# Side-chain changes in a minibinder against ribosome-binding factor A

A lone histidine sits on a strand of ribosome-binding factor A, here from unclassified Betaproteobacteria. It marks one end of a site that runs across the target's sheet to its C-terminal helix. A helical minibinder of 91 residues started out with its first and third helices laid against this surface.

Target sequence: MRRRASSRRSGRLSRVGEQVRRELADILRRDVRDPRVAGISLTDVEISPDYAHAVVFFSCLDAAQVPSATEGLGRAAGFLRSQLAQRVKLYAIPDLRFVYDESIERGDRLSRLIDGLRTPDGD

Starting binder: SPPAPSFLRRLALNKRRYEAAKAAVELLKARLKREGTPRAREFSKRLQELLDDLEARLEAFEASGGDLFLSAAVALGITELYLKIFEVALA

In silico complex, binder last:
């Protein structure tokens, strides 16, 4: 047997996580009107092996939006879970926890801040 | 064979964010030291506490091999530290 049981389970959970990410992104774009979640991107979804929990990572264009985006996503979590249940066939539909995770493409936001801090000091 | 799971990607991202935050904290603490006010000292202390806490969370996440709840704990620690960094920098 060339595969290990743990590797096979991890591969399946990764594929399910990506499917959930795509479906949640579509639901957010089409069906959620809360301005606090406008402009966020879902970057990854990790699902527990028993399908009871999912951590949904998201990014914002502006770090100042993070508290309000987190609150808006938290308030929408039940709706998002309900919509997700209609779109995917999973053993169980996980409870969703939304956590900020700045994307690689926007990781330069902090770098620009650092550059600004150096400029006033002549560094 | 399938690629490494999200653990390696998550670990690399978390380490990158930690190093960027550490650099920002070091620069802000230098600025706050020049200010020298009691408020500046309190900000400096809080930034260092958050950075130390994040480092500890990151070490635990790495040691666990990518535990879901430790992954979330690192992300929450990064969020709290980034918000404080931007609060202090914009003050």
């Amino acid at each position: 047997m060339r595969r290990r049981a743990s590797s096979r389970r991890s591969g399946r959970l990764s594929r399910v996580g990506e499917q959930v990410r795509r479906e949640l992104a579509d639901i957010l774009r089409r069906d959620v009107r809360d301005p606090r979640v406008a402009g966020i991107s879902l970057t990854d979804v990790e699902i527990s092996p028993d399908y009871a929990h999912a951590v949904v990572f998201f990014s914002c264009l502006d770090a100042a939006q993070v508290p309000s985006a987190t609150e808006g996503l938290g308030r929408a979590a039940g709706f998002l879970r309900s919509q997700l249940a209609q779109r995917v066939k999973l053993y169980a539909i996980p409870d969703l926890r939304f956590v900020y995770d700045e994307s690689i493409e926007r990781g330069d936001r902090l770098s620009r801040l650092i550059d600004g801090l150096r400029t006033p000091d002549g560094d | 064979s399938p690629p490494a799971p999200s653990f390696l990607r998550r670990l690399a991202l978390n380490k990158r964010r930690y190093e960027a935050a550490k650099a920002a904290v070091e620069l802000l603490k230098a600025r706050l030291k020049r200010e020298g006010t009691p408020r500046a000292r309190e900000f400096s202390k809080r930034l260092q506490e958050l950075l130390d806490d994040l480092e500890a969370r990151l070490e635990a996440f790495e040691a666990s091999g990518g535990d879901l709840f430790l992954s979330a704990a690192v992300a929450l620690g990064i969020t709290e530290l980034y918000l404080k960094i931007f609060e202090v920098a914009l003050a």

All structures and outcomes described here were computed, and none was measured. Each candidate was made from the best design so far, called the parent, and compared with it.

## F69->L/Y82->W

In the binder's third helix, F69 rested against the target's histidine, H53, and Y82 against target L110. With leucine and tryptophan in their places, predicted affinity fell. No reliable pose emerged, so neither the lost ring at 69 nor the larger one at 82 could be singled out.

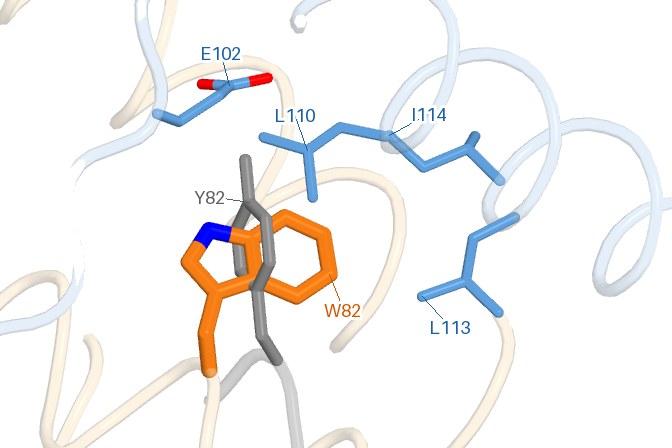
Y82->W, with the old side chain gray, the new one orange, and target E102, L110, L113 and I114 blue. Throughout, dashed lines are the polar contacts of just the one model drawn; the text follows the consensus of the predictions, so the two can differ.

## A75->W/F86->M

Binder A75 lay against target V99, while F86 touched R109, L110 and L113 on the target helix. The modelled interaction got weaker, and the binder's placement was uncertain. Tryptophan may have crowded the sheet, although methionine could also have contributed.

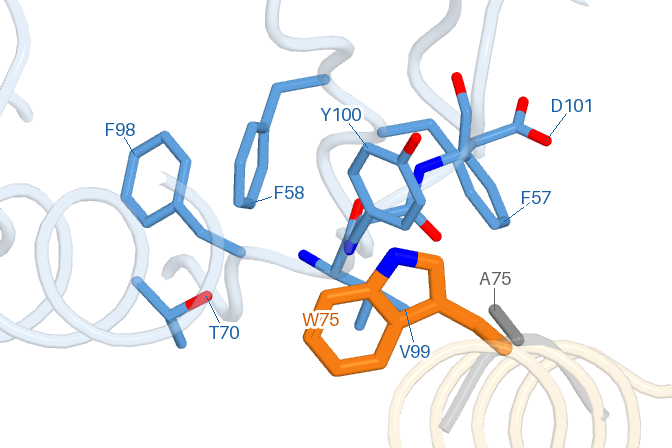
A75->W laid onto the parent's pose, near target F57, V99, Y100 and D101.

## S44->R/L68->S

Binder S44, in the second helix, had no steady partner, whereas L68, in the third, packed against target E46, S48, H53 and V55. Together the changes were predicted to destabilize the complex. Lost leucine packing seemed the likelier cause, but there was no dependable structure to check.

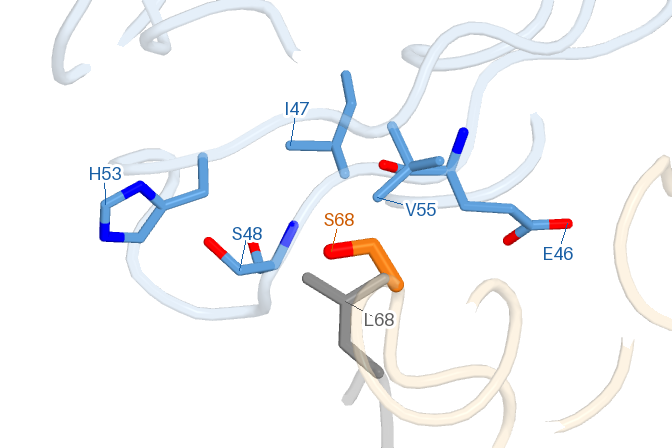
L68->S among target E46, I47, S48, H53 and V55.

## R10->H/A23->W

In the binder's first helix, R10 formed salt bridges with target D44, E46 and D101 and leaned on F57. Binder A23 only grazed target I114. Predicted affinity fell for this pair, which found no convincing pose. Histidine, short and mostly neutral, probably served the acidic cluster poorly, though the tryptophan's share was unknown.

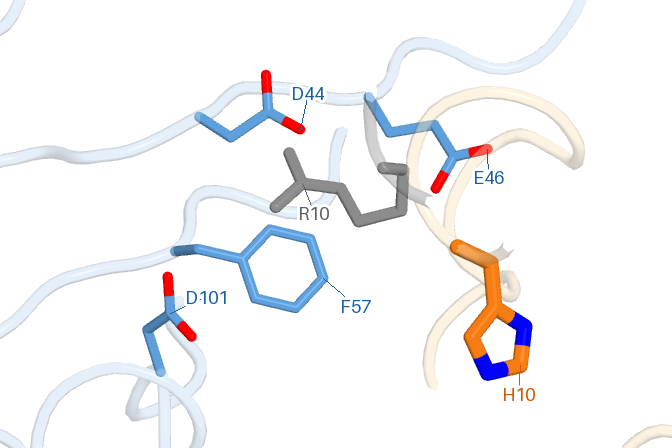
R10->H beside target D44, E46, F57 and D101.

## R10->W

This candidate changed only the binder arginine that faced those acids and target F57. The modelled interaction weakened. The geometry was unresolved, but the result suggested that a large aromatic surface could not replace a flexible positive charge among carboxylates.

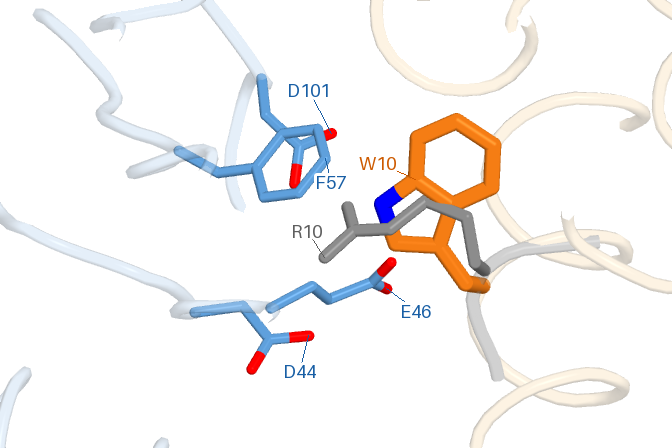
R10->W superimposed on the parent's pose, with target D44, E46, F57 and D101.

## L76->Y/F86->I

Binder L76 touched V99 on the target sheet, and F86 lay across target R109, L110 and L113. Predicted affinity stayed about level, and the parent was kept. Y76 still met V99, I86 held L110 and L113 without R109, and binder S71 gained a hydrogen bond to target E46. The replacements apparently preserved enough packing, unless opposing effects cancelled.

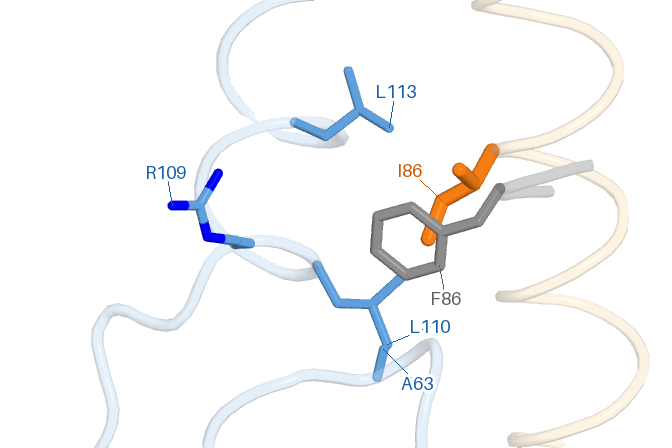
F86->I with target A63, R109, L110 and L113.

## L68->N

Asparagine replaced the binder leucine seated against target E46, S48, H53 and V55. The change was predicted to destabilize the complex, and it left no trustworthy pose. Since asparagine is near leucine in size but polar, this patch probably needed a nonpolar partner.

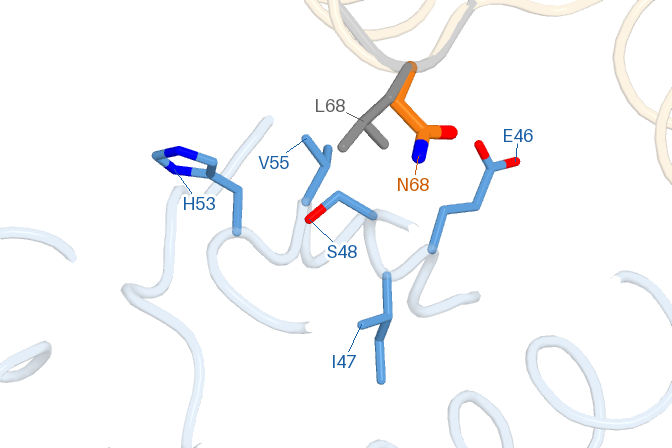
L68->N placed on the parent's pose, among target E46, S48, H53 and V55.

## L13->Y/L28->I

Along the binder's first helix, L13 brushed target D101 and I104, and L28 packed against target L117. The modelled interaction was essentially unchanged, so neither change was retained. Y13 hydrogen-bonded to the backbone of target E102, I28 kept L117, and binder S71 again bonded to target E46. New hydrogen bonds may gain little when they merely replace bonds to water.

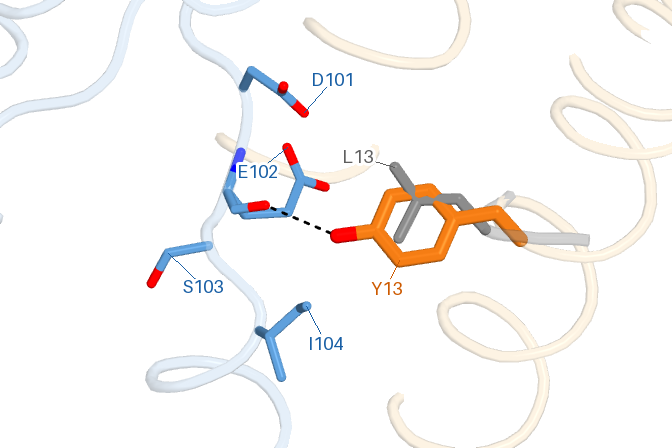
L13->Y alongside target D101, E102, S103 and I104.

## R9->K

Binder R9 made a salt bridge with target D44. With lysine there, predicted affinity held about steady, and the starting design remained the parent. K9 had no lasting target contact, which suggested that this bridge mattered less than those of neighboring R10.

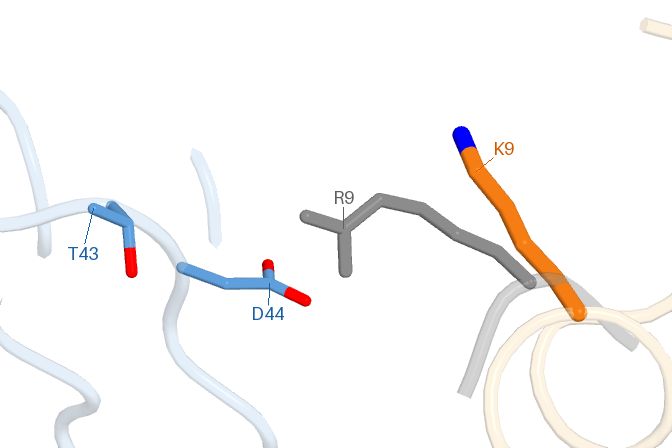
R9->K near target T43 and D44.

## A4->S/F69->D

A4, in a binder loop, had no regular contact, while binder F69 rested on target H53. Predicted affinity rose sharply, and this candidate became the parent. D69 formed a salt bridge with target R97, S4 lightly touched target S10, and binder S71 hydrogen-bonded to target E46. The new charge pair was a plausible main cause, although the changes arrived together.

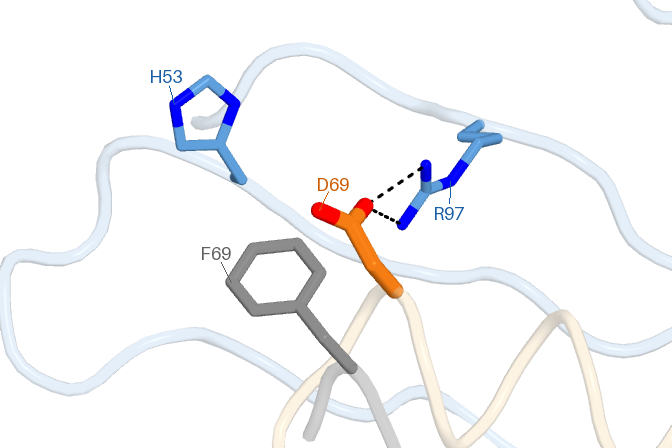
F69->D with target H53 and R97.

## D69->S

Serine replaced the binder aspartate paired with target R97. The modelled interaction got weaker, so D69 stayed. S69 found no steady partner, supporting the inference that the negative charge itself was useful and that being small and polar was not enough.

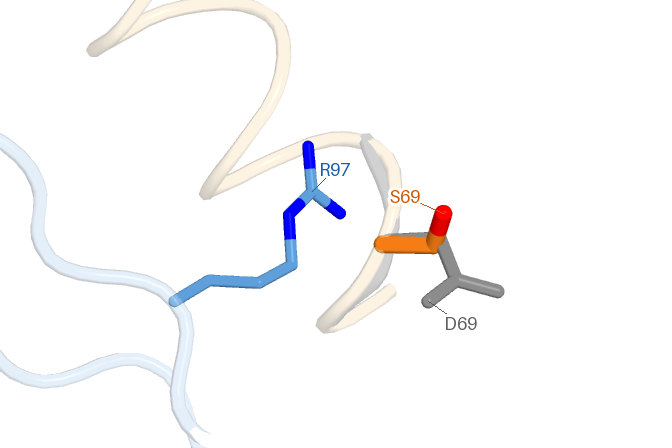
D69->S near target R97, with the parent laid onto the new pose.

## L76->E/L90->D

In the binder's third helix, L76 packed against target V99 and L90 skimmed target R109. The two acids were predicted to stabilize the complex, and both were carried forward. E76 made a salt bridge to target R97, and D90 made one to R109. Charge pairing probably offered more than the leucines had, but the benefit could not be divided between them.

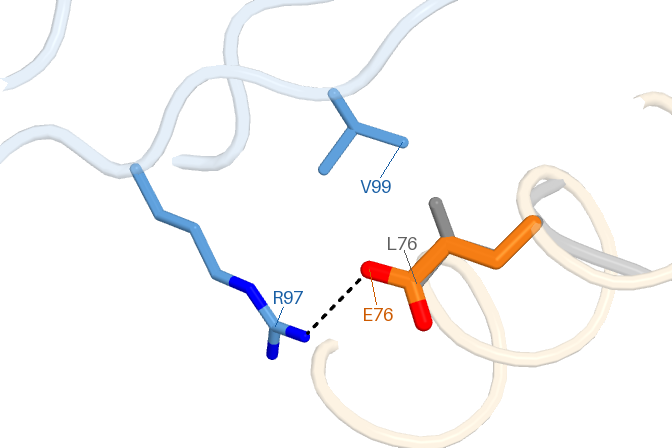
L76->E beside target R97 and V99.

## L83->D

Binder L83 had touched target P67 in the starting design but had no persistent contact in this parent. With aspartate, predicted affinity rose, giving a new parent. D83 formed a salt bridge with target R106, while target E102 gained packing from binder I78 and a hydrogen bond from binder T79. The acid likely put an idle position to work and may have helped seat the third helix.

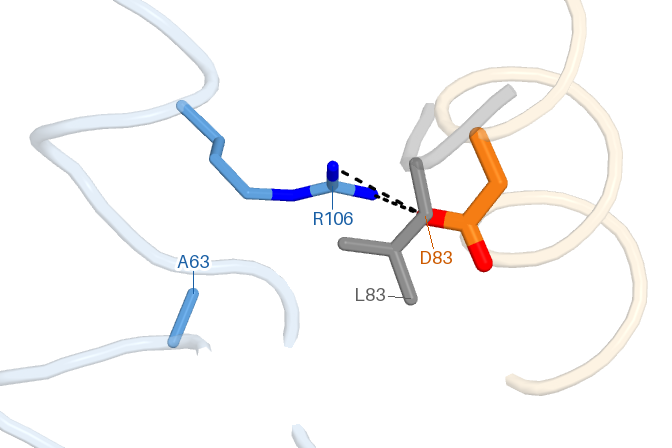
L83->D with target A63 and R106.

## R17->Y/F86->M

Binder R17 bridged to target D101, packed against E102 and hydrogen-bonded to that residue's backbone. Binder F86 now covered target R106, R109, L110 and L113. The modelled interaction became far weaker, with no credible pose. Removing a positive charge from beside the acidic loop may have been costly, but this pair alone could not show it.

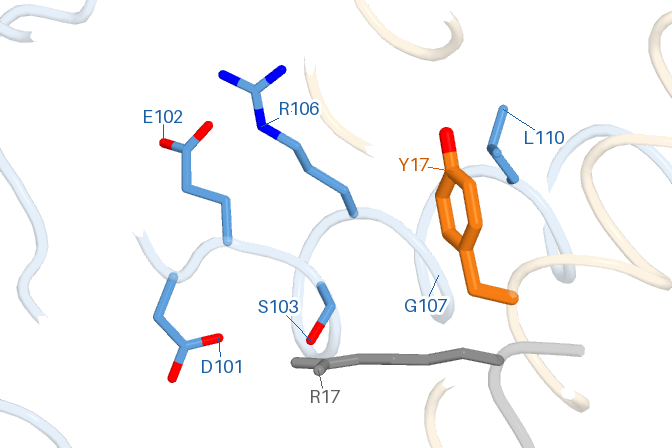
R17->Y near target D101, E102, S103, R106 and L110.

## F86->M

Here methionine alone replaced the binder ring lying on target R106, R109, L110 and L113. Predicted affinity fell. M86 retained R109 and L110 but lost R106 and L113. The earlier isoleucine, tolerated in a different background, had kept L113, so reaching that leucine may matter more than aromaticity. The steeper fall in the preceding candidate also pointed to a separate cost for R17->Y.

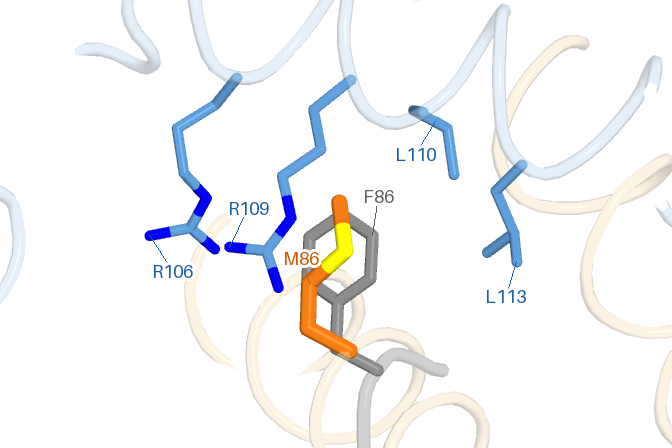
F86->M against target R106, R109, L110 and L113.

## A20->V/L27->W

In the binder's first helix, A20 made glancing contact with target L110 and I114, and L27 nestled against target I114, L117 and R118. Enlarging both was predicted to destabilize the complex. Binder V20 and A24 packed against L110, but W27 reached only L117. Binder L28 also lost L117, and binder A89 lost target L113, as though the added bulk had shifted the target helix.

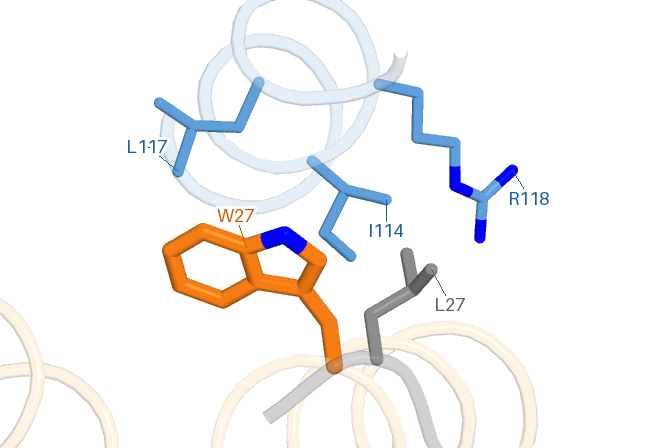
L27->W beside target I114, L117 and R118.

## L27->A

This change trimmed the binder leucine that spanned target I114, L117 and R118. The result was a weaker modelled interaction. A27 touched only L117, and new packing between binder A24 and target L110 evidently did not compensate. Alanine was probably too short to cover this stretch of helix.

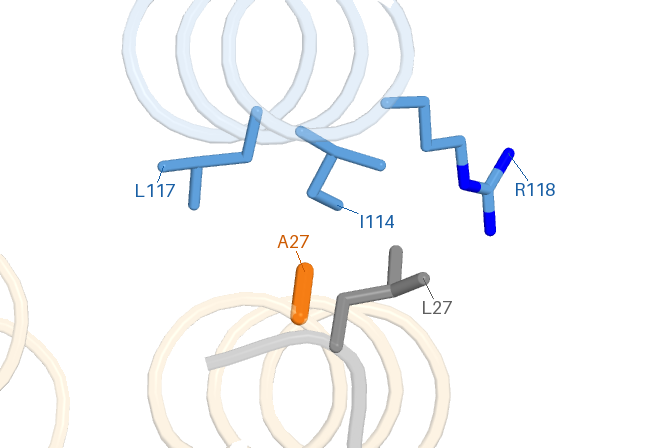
L27->A facing target I114, L117 and R118.

## L68->W/T79->M

Binder L68 contacted target E46, I47, S48, H53, A54 and V55, while binder T79 packed against target Y100 and hydrogen-bonded to E102. Predicted affinity fell steeply. W68 kept only S48, H53 and V55, and M79 kept Y100 without the hydrogen bond. Binder A72 and A75 gained contacts with target V55 and F57, respectively. A poorly fitting ring, the missing hydroxyl or both could explain the loss.

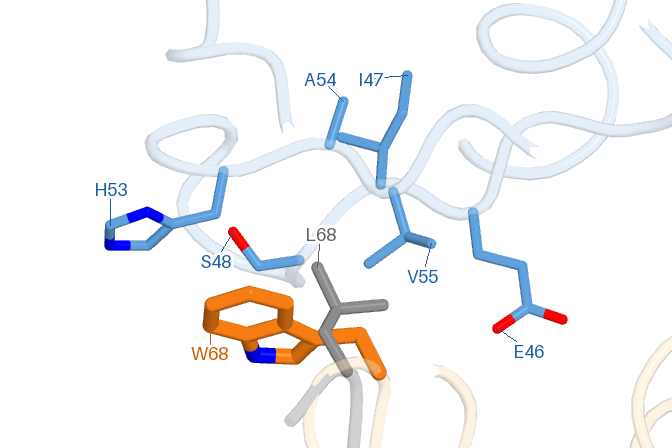
L68->W among target E46, I47, S48, H53, A54 and V55.

## The resulting design

The best design was the candidate that added L83->D, and it carried A4->S/F69->D/L76->E/L83->D/L90->D in all. Its predicted affinity was far above that of the start, and its interface was modelled with confidence.

Final binder: SPPSPSFLRRLALNKRRYEAAKAAVELLKARLKREGTPRAREFSKRLQELLDDLEARLEAFEASGGDLDLSAAVAEGITELYDKIFEVADA

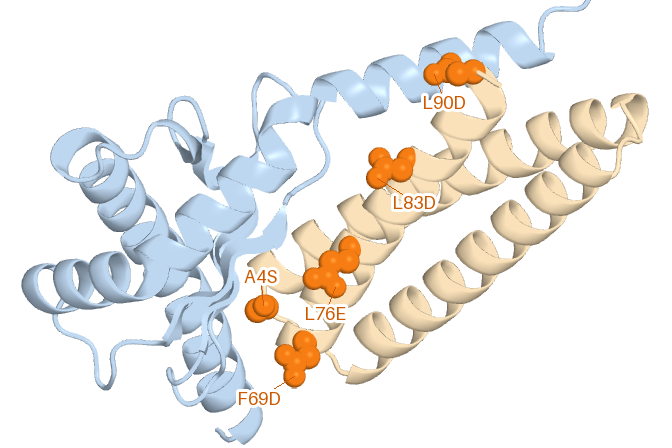
The whole final complex, with the target pale blue, the binder pale orange and side chains that differ from the start as orange spheres.

## What this target wants from a binder

The predictions favored acids along the binder's third helix, facing the target's arginines: D69 and E76 at R97, D83 at R106, and D90 at R109. Single changes supported D69 and D83, whereas E76 and D90 were tested only together. On the first helix the favored charge was reversed, with binder R10 facing target D44 and D101, and binder R17 facing the target loop at D101 and E102. Position 9 accepted lysine.

Around these charges, the predictions favored nonpolar side chains of fitting size: binder L68 beside target H53 and V55, binder L27 against target I114 and L117, and binder F86 across target L110 and L113. They disfavored polar residues at 68, alanine at 27, methionine at 86, and loss of the charge at 10 or 69. Added bulk also called for caution, since every candidate that introduced tryptophan had lower predicted affinity, although most of them carried a second change.